The target was NADH dehydrogenase [ubiquinone] 1 beta subcomplex subunit 7 from Heterotrichida.

Target sequence: MDNNVIQKLHVEPYDFLFYTSPTIPYDFPKERLPKSLCEVSLLTVMKCYLDFPKQSEELLRAKACHSYSHEFNQCKRRRDMAIFNEIRDWEKDKFTGLKNENKEIYIKSLEEELNGLKNDFERIPASESTAEKRWRINADIMQTKWRIDYLKAMFT

Starting minibinder sequence: MKEELKRQFLAMLEMMEKDLMAELRELIKEKGPGGVSEEDVEKIINKYSRQFSQVLGSLISTAPEFADEAEKVVRRLFREMHELKERLLR

Predicted structure:
């Protein structure tokens, strides 16, 4: 087993930057977002990477900065959950305030958006260069489907 | 804090671009002129394309007011990487 396998088990290059975050609906009130979006922890990770010697390997840099990456990732997970909950609560209040005919139109609009995302996913060929884009679109599909399912459960 | 984050993001992309160029130069050195395959170049380009997208995603979620500017920078980098790939494979 070579050194690349050992480093792969512990650290990936630029490891602090992964995982999709909530897609913020266009009309979502920005004042409902958390006041901190993990700016301090992200800045700390970036400063660690930028201060590392330039001739060093990417994996060594990521390994040296790993504790900062971990802190950012934990902050991000807590932040993203709070954002998901705020979006859910905001959309619930918006939806329950609609007349029933407009509730059906609202759900239909989300279903059309979901179908568009699914079509976009199917159009992008599976390859290493498209894997991240496909993963993000799939995350949007899952988030949109969850929103539809939640609203339909309330409507029925 | 937000302006400092923007500066660090741009510096990060510059460092990543330099890392990309260094990796490509090392590939050419190892394989020699004419020994570099399209698959070898695509593997490196695709790795950095994925990482540029991930850096962009983290910034957008953390400082959304910079999203448009950050996206323009990353789109330019994607075009430059595509042009570089084409040039290396001629």
């Amino acid at each position: 087993m070579d050194n690349n396998v050992i480093q792969k088990l512990h650290v990936e290059p630029y490891d602090f930057l992964f995982y999709t975050s909530p897609t913020i609906p266009y009309d979502f009130p920005k004042e409902r977002l958390p006041k901190s979006l993990c700016e301090v922890s992200l800045l700390t990770v970036m400063k660690c990477y930028l201060d590392f010697p330039k001739q060093s390997e990417e994996l060594l840099r990521a390994k040296a900065c790993h504790s900062y990456s971990h802190e950012f990732n934990q902050c991000k997970r807590r932040r993203d959950m709070a954002i998901f909950n705020e979006i859910r609560d905001w959309e619930k209040d918006k939806f329950t305030g609609l007349k029933n005919e407009n509730k059906e139109i609202y759900i239909k609009s989300l279903e059309e958006e979901l179908n568009g995302l699914k079509n976009d996913f199917e159009r992008i060929p599976a390859s290493e260069s498209t894997a991240e884009k496909r993963w993000r679109i799939n995350a949007d599909i899952m988030q949109t489907k969850w929103r539809i399912d939640y609203l339909k459960a309330m409507f029925t | 804090m937000k302006e400092e984050l923007k500066r660090q993001f741009l510096a990060m992309l510059e460092m990543m671009e330099k890392d990309l160029m260094a990796e490509l130069r090392e590939l050419i050195k190892e394989k020699g002129p004419g020994g570099v395959s399209e698959e070898d170049v695509e593997k490196i380009i695709n790795k950095y394309s994925r990482q540029f997208s991930q850096v962009l995603g983290s910034l957008i979620s953390t400082a959304p007011e910079f999203a448009d500017e950050a996206e323009k920078v990353v789109r330019r980098l994607f075009r430059e990487m595509h042009e570089l790939k084409e040039r290396l494979l001629r």

All structures, and every gain or loss of binding described here, were computational predictions that no measurement confirmed.

The first round made the binder mutations Glu4Gln/Gln51Lys, which were computed to be unfavorable. Glu4, in helix 1, had rested against target Leu43, and Gln51, in helix 2, against target Tyr14. The mutant could not be placed reliably on the target, so its contacts offered no explanation, and neither mutation could be singled out. The starting design remained the parent sequence.

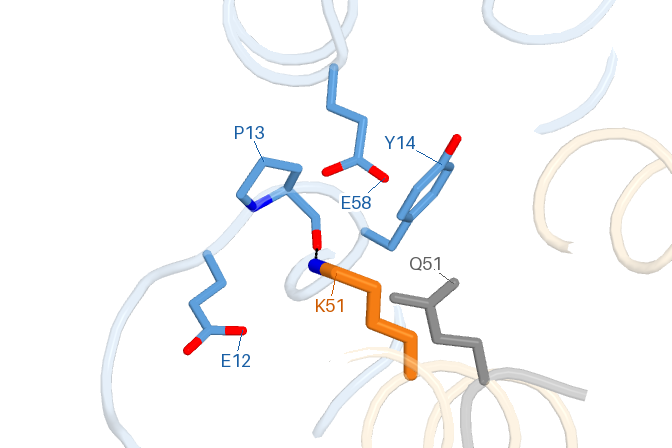
Binder Gln51Lys is shown near target Tyr14 and Glu58, with the old side chain gray, the new one orange and target residues blue. Each close-up shows one of several predicted models, with close polar atoms joined by dashes; the text follows the consensus of the predictions, so the two can differ.

Met15Phe/Asn46Leu, in round two, was predicted to diminish binding sharply. The binder's Met15 had nestled among target Tyr14, Tyr49, Leu50 and Arg61, while its Asn46 lay against target Glu128. A rigid ring may have fitted poorly where flexible methionine could adapt, and leucine offered no polar group to the glutamate, but there was no dependable model of the mutant complex to test either idea.

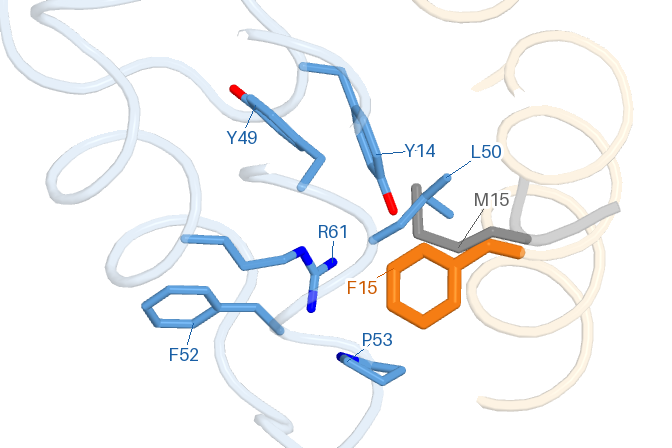
Binder Met15Phe is shown among target Tyr14, Tyr49, Leu50 and Arg61.

Round three tried Leu5Val/Lys47Asp, and the computed effect was strongly unfavorable. Binder Leu5 had packed against target Glu39, Leu42 and Leu43, and binder Lys47 had formed a salt bridge with target Glu58. No convincing bound arrangement emerged. Either mutation could have hurt: valine is shorter and less suited to a helix, and aspartate would turn attraction to the glutamate into repulsion.

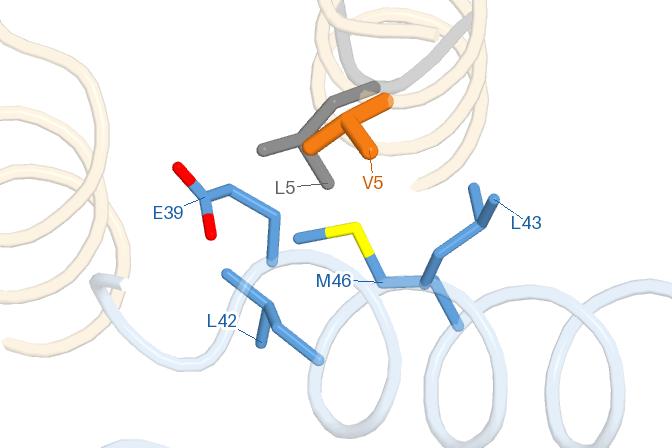
Binder Leu5Val is overlaid on the parent's pose beside target Glu39, Leu42, Leu43 and Met46.

Asp19Leu stood alone in round four and was predicted to diminish binding greatly. From helix 1, the aspartate had hydrogen-bonded to target Tyr14 and made a salt bridge with target Arg61, despite sitting against the target's like-charged Glu58. Leucine could make neither bond, and the binder's placement became uncertain. Those polar interactions apparently mattered more than any relief from repulsion.

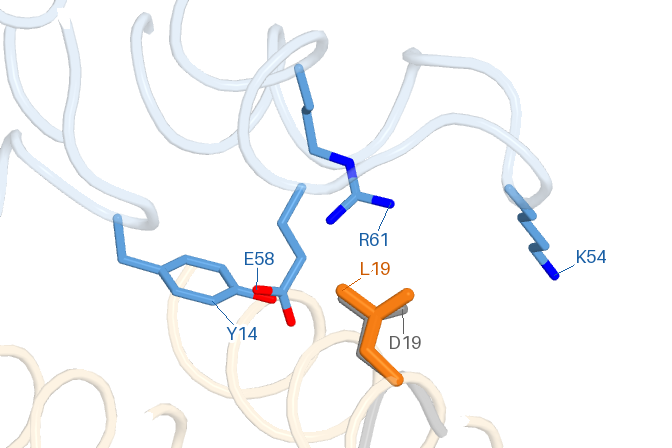
Binder Asp19Leu is overlaid on the parent's pose with target Tyr14, Lys54, Glu58 and Arg61.

In round five, Gln8Gly was computed to be about neutral. The glutamine had leaned on target Leu43, Met46 and Leu50, whereas glycine only grazed the latter two. Binder Met12 also lost target Tyr14, and binder Tyr48 lost its hydrogen bond to target Glu58, although binder Asp19 no longer crowded that acid. The glutamine seemed dispensable, but without a gain the mutation was not kept.

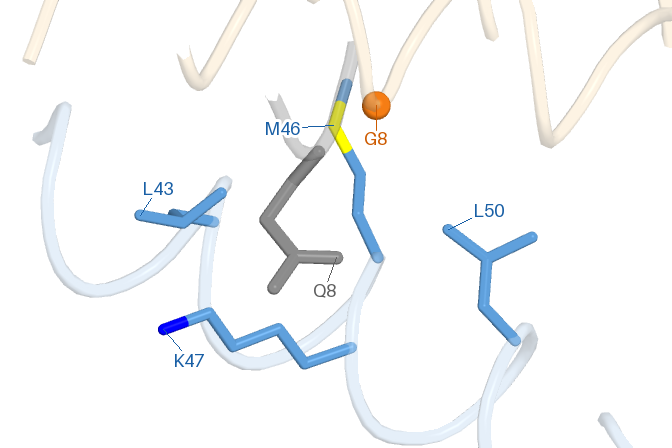
Binder Gln8Gly is shown with target Leu43, Met46, Lys47 and Leu50.

The sixth round paired Ala11Gln/Met15Ala and brought a steep fall in predicted binding. Both binder residues had touched target Leu50, and the mutant had no trustworthy position on the target. Trimming the methionine probably emptied the space beside target Tyr14, Tyr49 and Arg61, though glutamine might also have been too bulky at position 11. Larger and smaller replacements for binder Met15 had now fared badly, but neither in isolation.

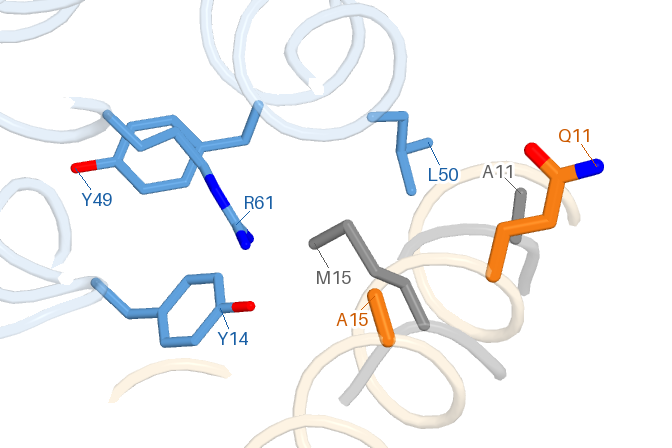
Binder Ala11Gln/Met15Ala is shown against target Tyr14, Tyr49, Leu50 and Arg61.

Glu23Phe/Ser53Gly followed in round seven and was computed to be highly unfavorable. Binder Glu23 had sat near target Glu58, a potentially repulsive pairing, and binder Ser53 had touched target Glu132. The new contacts could not be modelled with confidence. Phenylalanine may have been a poor neighbor for a carboxylate, or glycine may have loosened helix 2.

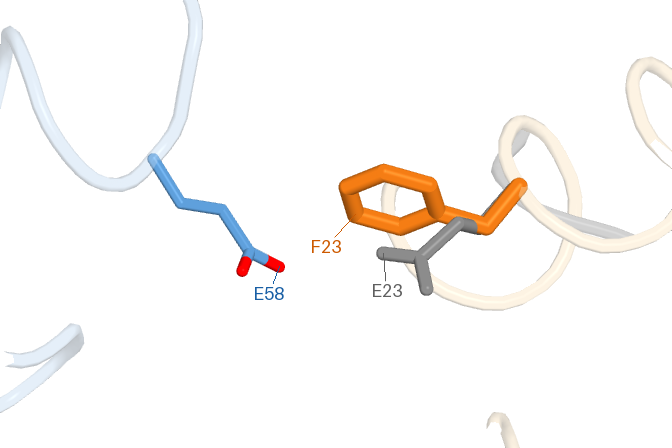
Binder Glu23Phe is overlaid on the parent's pose near target Glu58.

Round eight introduced Met12Phe/Ser61Gln, which was predicted to diminish binding. Binder Met12 had lain among the rings of target Tyr14, Phe16 and Tyr49, and binder Ser61 had hydrogen-bonded to target Arg79. Both replacements were bulkier and might have disturbed a close fit, but the resulting complex was too uncertain to show this. The parent sequence was still the starting design.

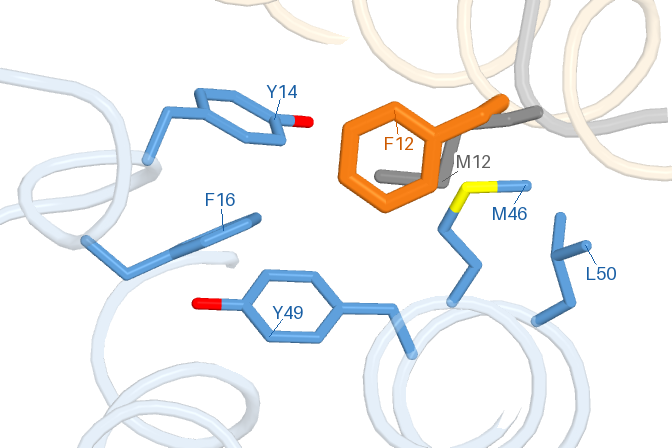
Binder Met12Phe is shown among target Tyr14, Phe16, Met46, Tyr49 and Leu50.

With Tyr48Trp/Ser58His, round nine left predicted binding essentially unchanged. Tryptophan at binder position 48 gave up the tyrosine's hydrogen bond to target Glu58 and simply lay against that residue. Farther along helix 2, Ser58 had touched target Leu17, while histidine reached target Leu42, Phe72 and Lys76. Both swaps may have been tolerated, or their effects may have cancelled. Neither was carried forward.

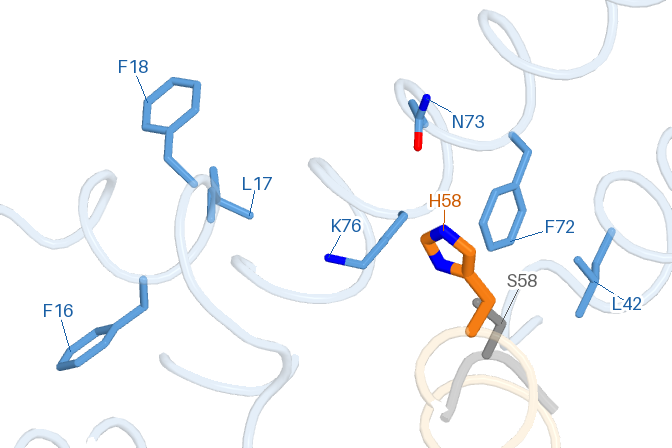
Binder Ser58His is shown with target Leu17, Leu42, Phe72 and Lys76.

Ser49Arg, the single mutation of round ten, was predicted to boost binding. This helix 2 serine had made no consistent contact, but arginine reached target Glu128 and formed a salt bridge. Binder Ser53 gained a hydrogen bond to target Glu132 as well. These additions appeared to outweigh the approach of binder Glu42 to target Glu128 and the loss of packing on target Tyr14 by binder Met12 and Gln51. The mutant became the parent sequence.

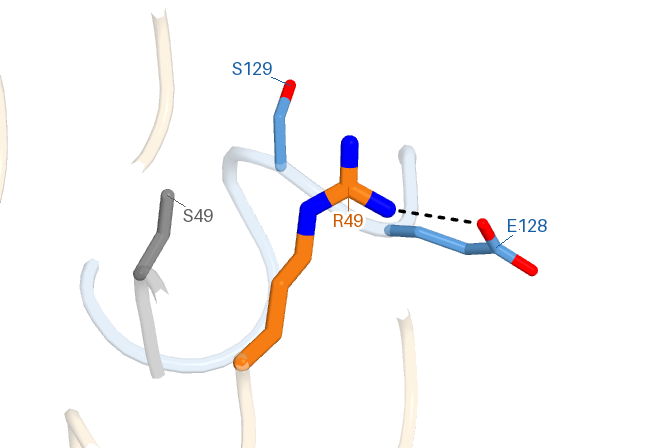
Binder Ser49Arg is shown beside target Glu128 and Ser129.

On that background, round eleven tested Glu23Gln/Leu59Ala, computed to be very unfavorable. Gln23 removed a negative charge near target Glu58 but scarcely reached it, and Ala59 lost the leucine's faint contact with target Leu42. The binder shifted: its Gln-free N-terminal turn let go of target Leu43 at Glu4, its Met12 left target Met46, and its Ser53 lost the bond to target Glu132. Such light original contacts hardly explained so large a loss, though Leu59 might have supported the binder's own fold.

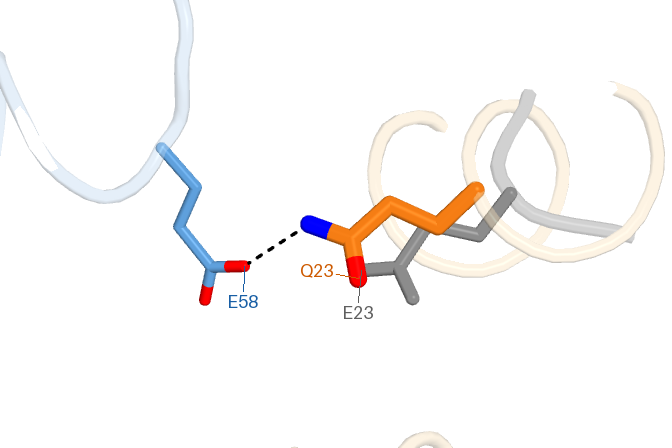
Binder Glu23Gln is shown near target Glu58.

Round twelve combined Glu4Gln/Ser58Ala and was computed to be favorable. Gln4 still lay on target Leu43, and Ala58 kept the contacts with target Leu42 and Phe72 that serine made in the current parent. Binder Ser53 lost its hydrogen bond to target Glu132, so the contacts did not account for the gain. Alanine plausibly suited both the helix and the nonpolar patch better than serine, but its share could not be separated from the glutamine's. Both mutations joined the parent sequence.

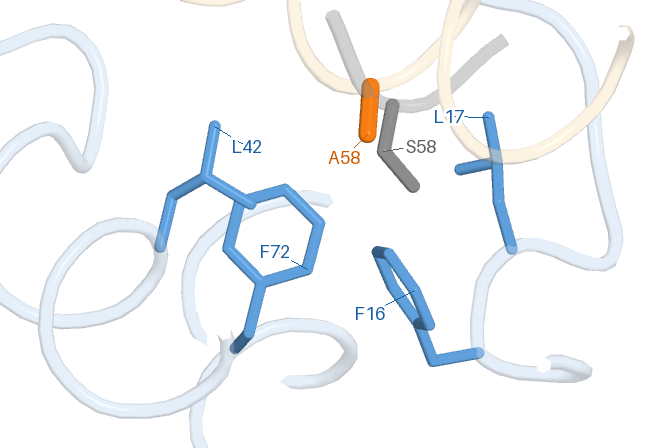
Binder Ser58Ala is shown among target Phe16, Leu17, Leu42 and Phe72.

In round thirteen, Gln51Lys/Ala63Leu made no appreciable difference to computed binding. Binder Gln51, by then back against target Tyr14, gave way to a lysine that formed a salt bridge with target Glu58. Meanwhile, binder Lys2 lost its bridge to target Glu39, perhaps offsetting the benefit. Binder position 63, in a loop, made no lasting contact as either residue. The pair was not retained.

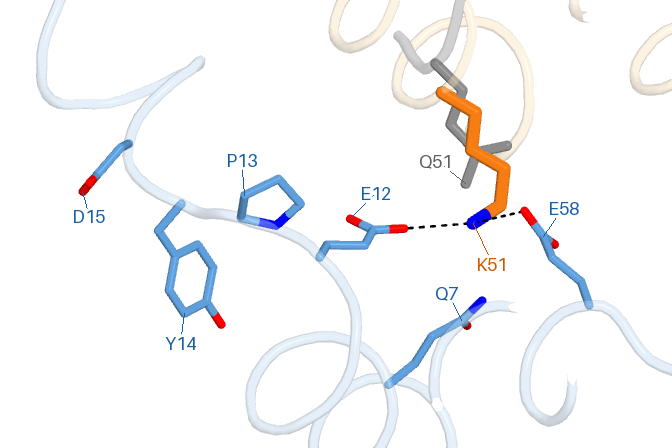
Binder Gln51Lys is shown with target Glu12, Tyr14, Asp15 and Glu58.

Gln8Gly/Met16Tyr came in round fourteen and was predicted to boost binding. Glycine again only brushed target Met46 and Leu50, while position 16 traded methionine's packing on target Tyr14 for a glancing contact with target Tyr49 and Arg61. The new packing lay elsewhere: binder Met1, Met12 and Lys47 met target Glu39, Leu50 and Tyr14, respectively. Because Gln8Gly alone had been neutral on an earlier parent, the tyrosine or the combination probably helped, perhaps by letting helix 1 settle differently. Both entered the parent sequence.

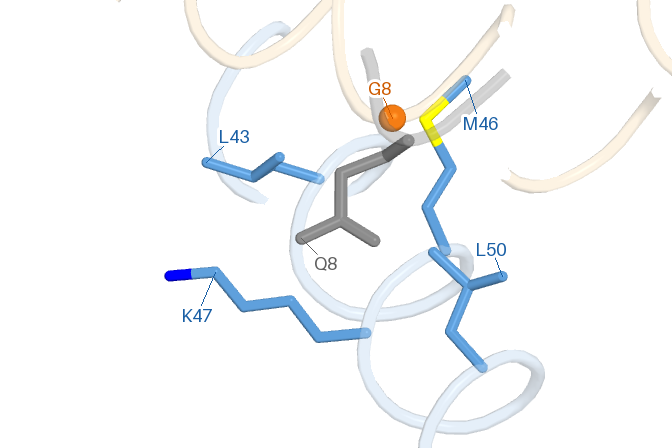
Binder Gln8Gly is shown opposite target Leu43, Met46, Lys47 and Leu50.

For Asp19Asn/Pro64Ala, in round fifteen, the computed outcome was severely unfavorable. Binder Asp19 had by then formed salt bridges with target Lys54 and Arg61, and binder Pro64, at the start of helix 3, had touched target Leu37. The mutant found no well-defined seat. Asparagine keeps the shape of aspartate without its charge, so this result and Asp19Leu together suggested that the charge mattered, although losing proline may have contributed.

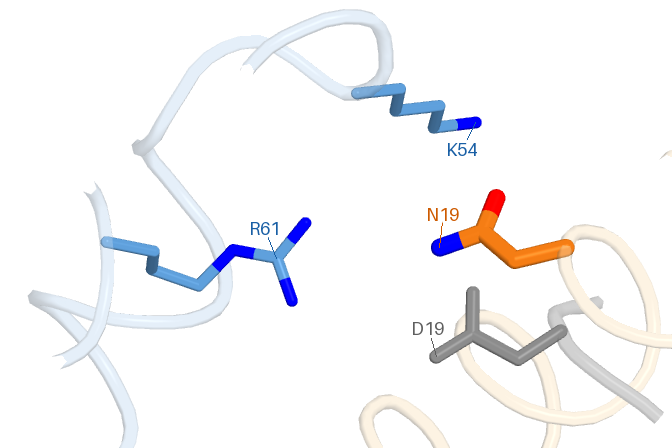
Binder Asp19Asn is shown with target Lys54 and Arg61.

Round sixteen made Met1Ala/Arg50Gln, which was predicted to diminish binding. Binder Arg50 had stretched along target Glu12, Tyr14 and Asp15, forming a salt bridge with the aspartate and a hydrogen bond to the backbone of target His10. Glutamine kept none of this, and Ala1 no longer reached target Glu39. Binder Lys47 also lost target Tyr14 and Glu58, and new contacts from binder Tyr16 and Gln51 to that glutamate apparently did not compensate. Losing the arginine was the likelier cause, though it was not tested alone.

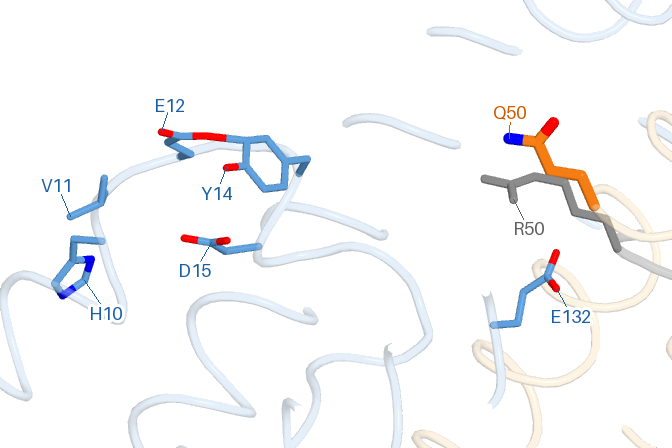
Binder Arg50Gln is shown alongside target His10, Glu12, Tyr14 and Asp15.

The best design was therefore that of round fourteen, carrying Glu4Gln/Gln8Gly/Met16Tyr/Ser49Arg/Ser58Ala. It was predicted to bind far better than the starting design, with a confidently modelled interface.

Final sequence: MKEQLKRGFLAMLEMYEKDLMAELRELIKEKGPGGVSEEDVEKIINKYRRQFSQVLGALISTAPEFADEAEKVVRRLFREMHELKERLLR

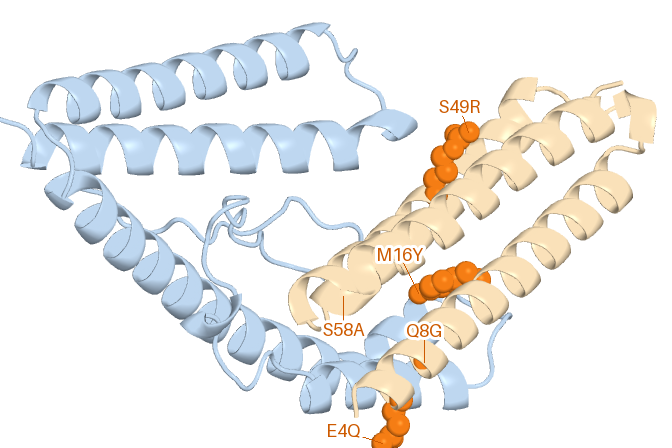
The whole final complex is shown with the target pale blue, the binder pale orange and side chains that differ from the start as orange spheres.

Overall, the predictions favored nonpolar packing bordered by complementary charges. On binder helix 1, that meant aliphatic or flexible hydrophobic residues, Leu5, Ala11, Met12 and Met15, over the target surface running from Leu42 to Leu50. The clearest requirement was an acidic side chain at binder position 19, facing target Lys54 and Arg61. Binder Lys2 paired with target Glu39, while binder Gln4, Gly8 and Tyr16 were favorable only as parts of double mutations.

On helix 2, the predictions favored long basic side chains: Lys47 for target Glu58, Arg50 for target Asp15, and Arg49, the only mutation computed to help by itself, although its bridge to target Glu128 was not among the final contacts. Farther along, small nonpolar Ala58 suited target Phe16, Leu42 and Phe72, and the binder's small polar Ser61 and Thr62 hydrogen-bonded to target Arg79.

The predictions argued most directly against removing the charge of binder Asp19. On the weaker evidence of paired mutations, they also discouraged resizing the binder's Leu5, Met12 or Met15, giving up its Lys47 or Arg50, and replacing its Glu23 merely because a like charge lay nearby.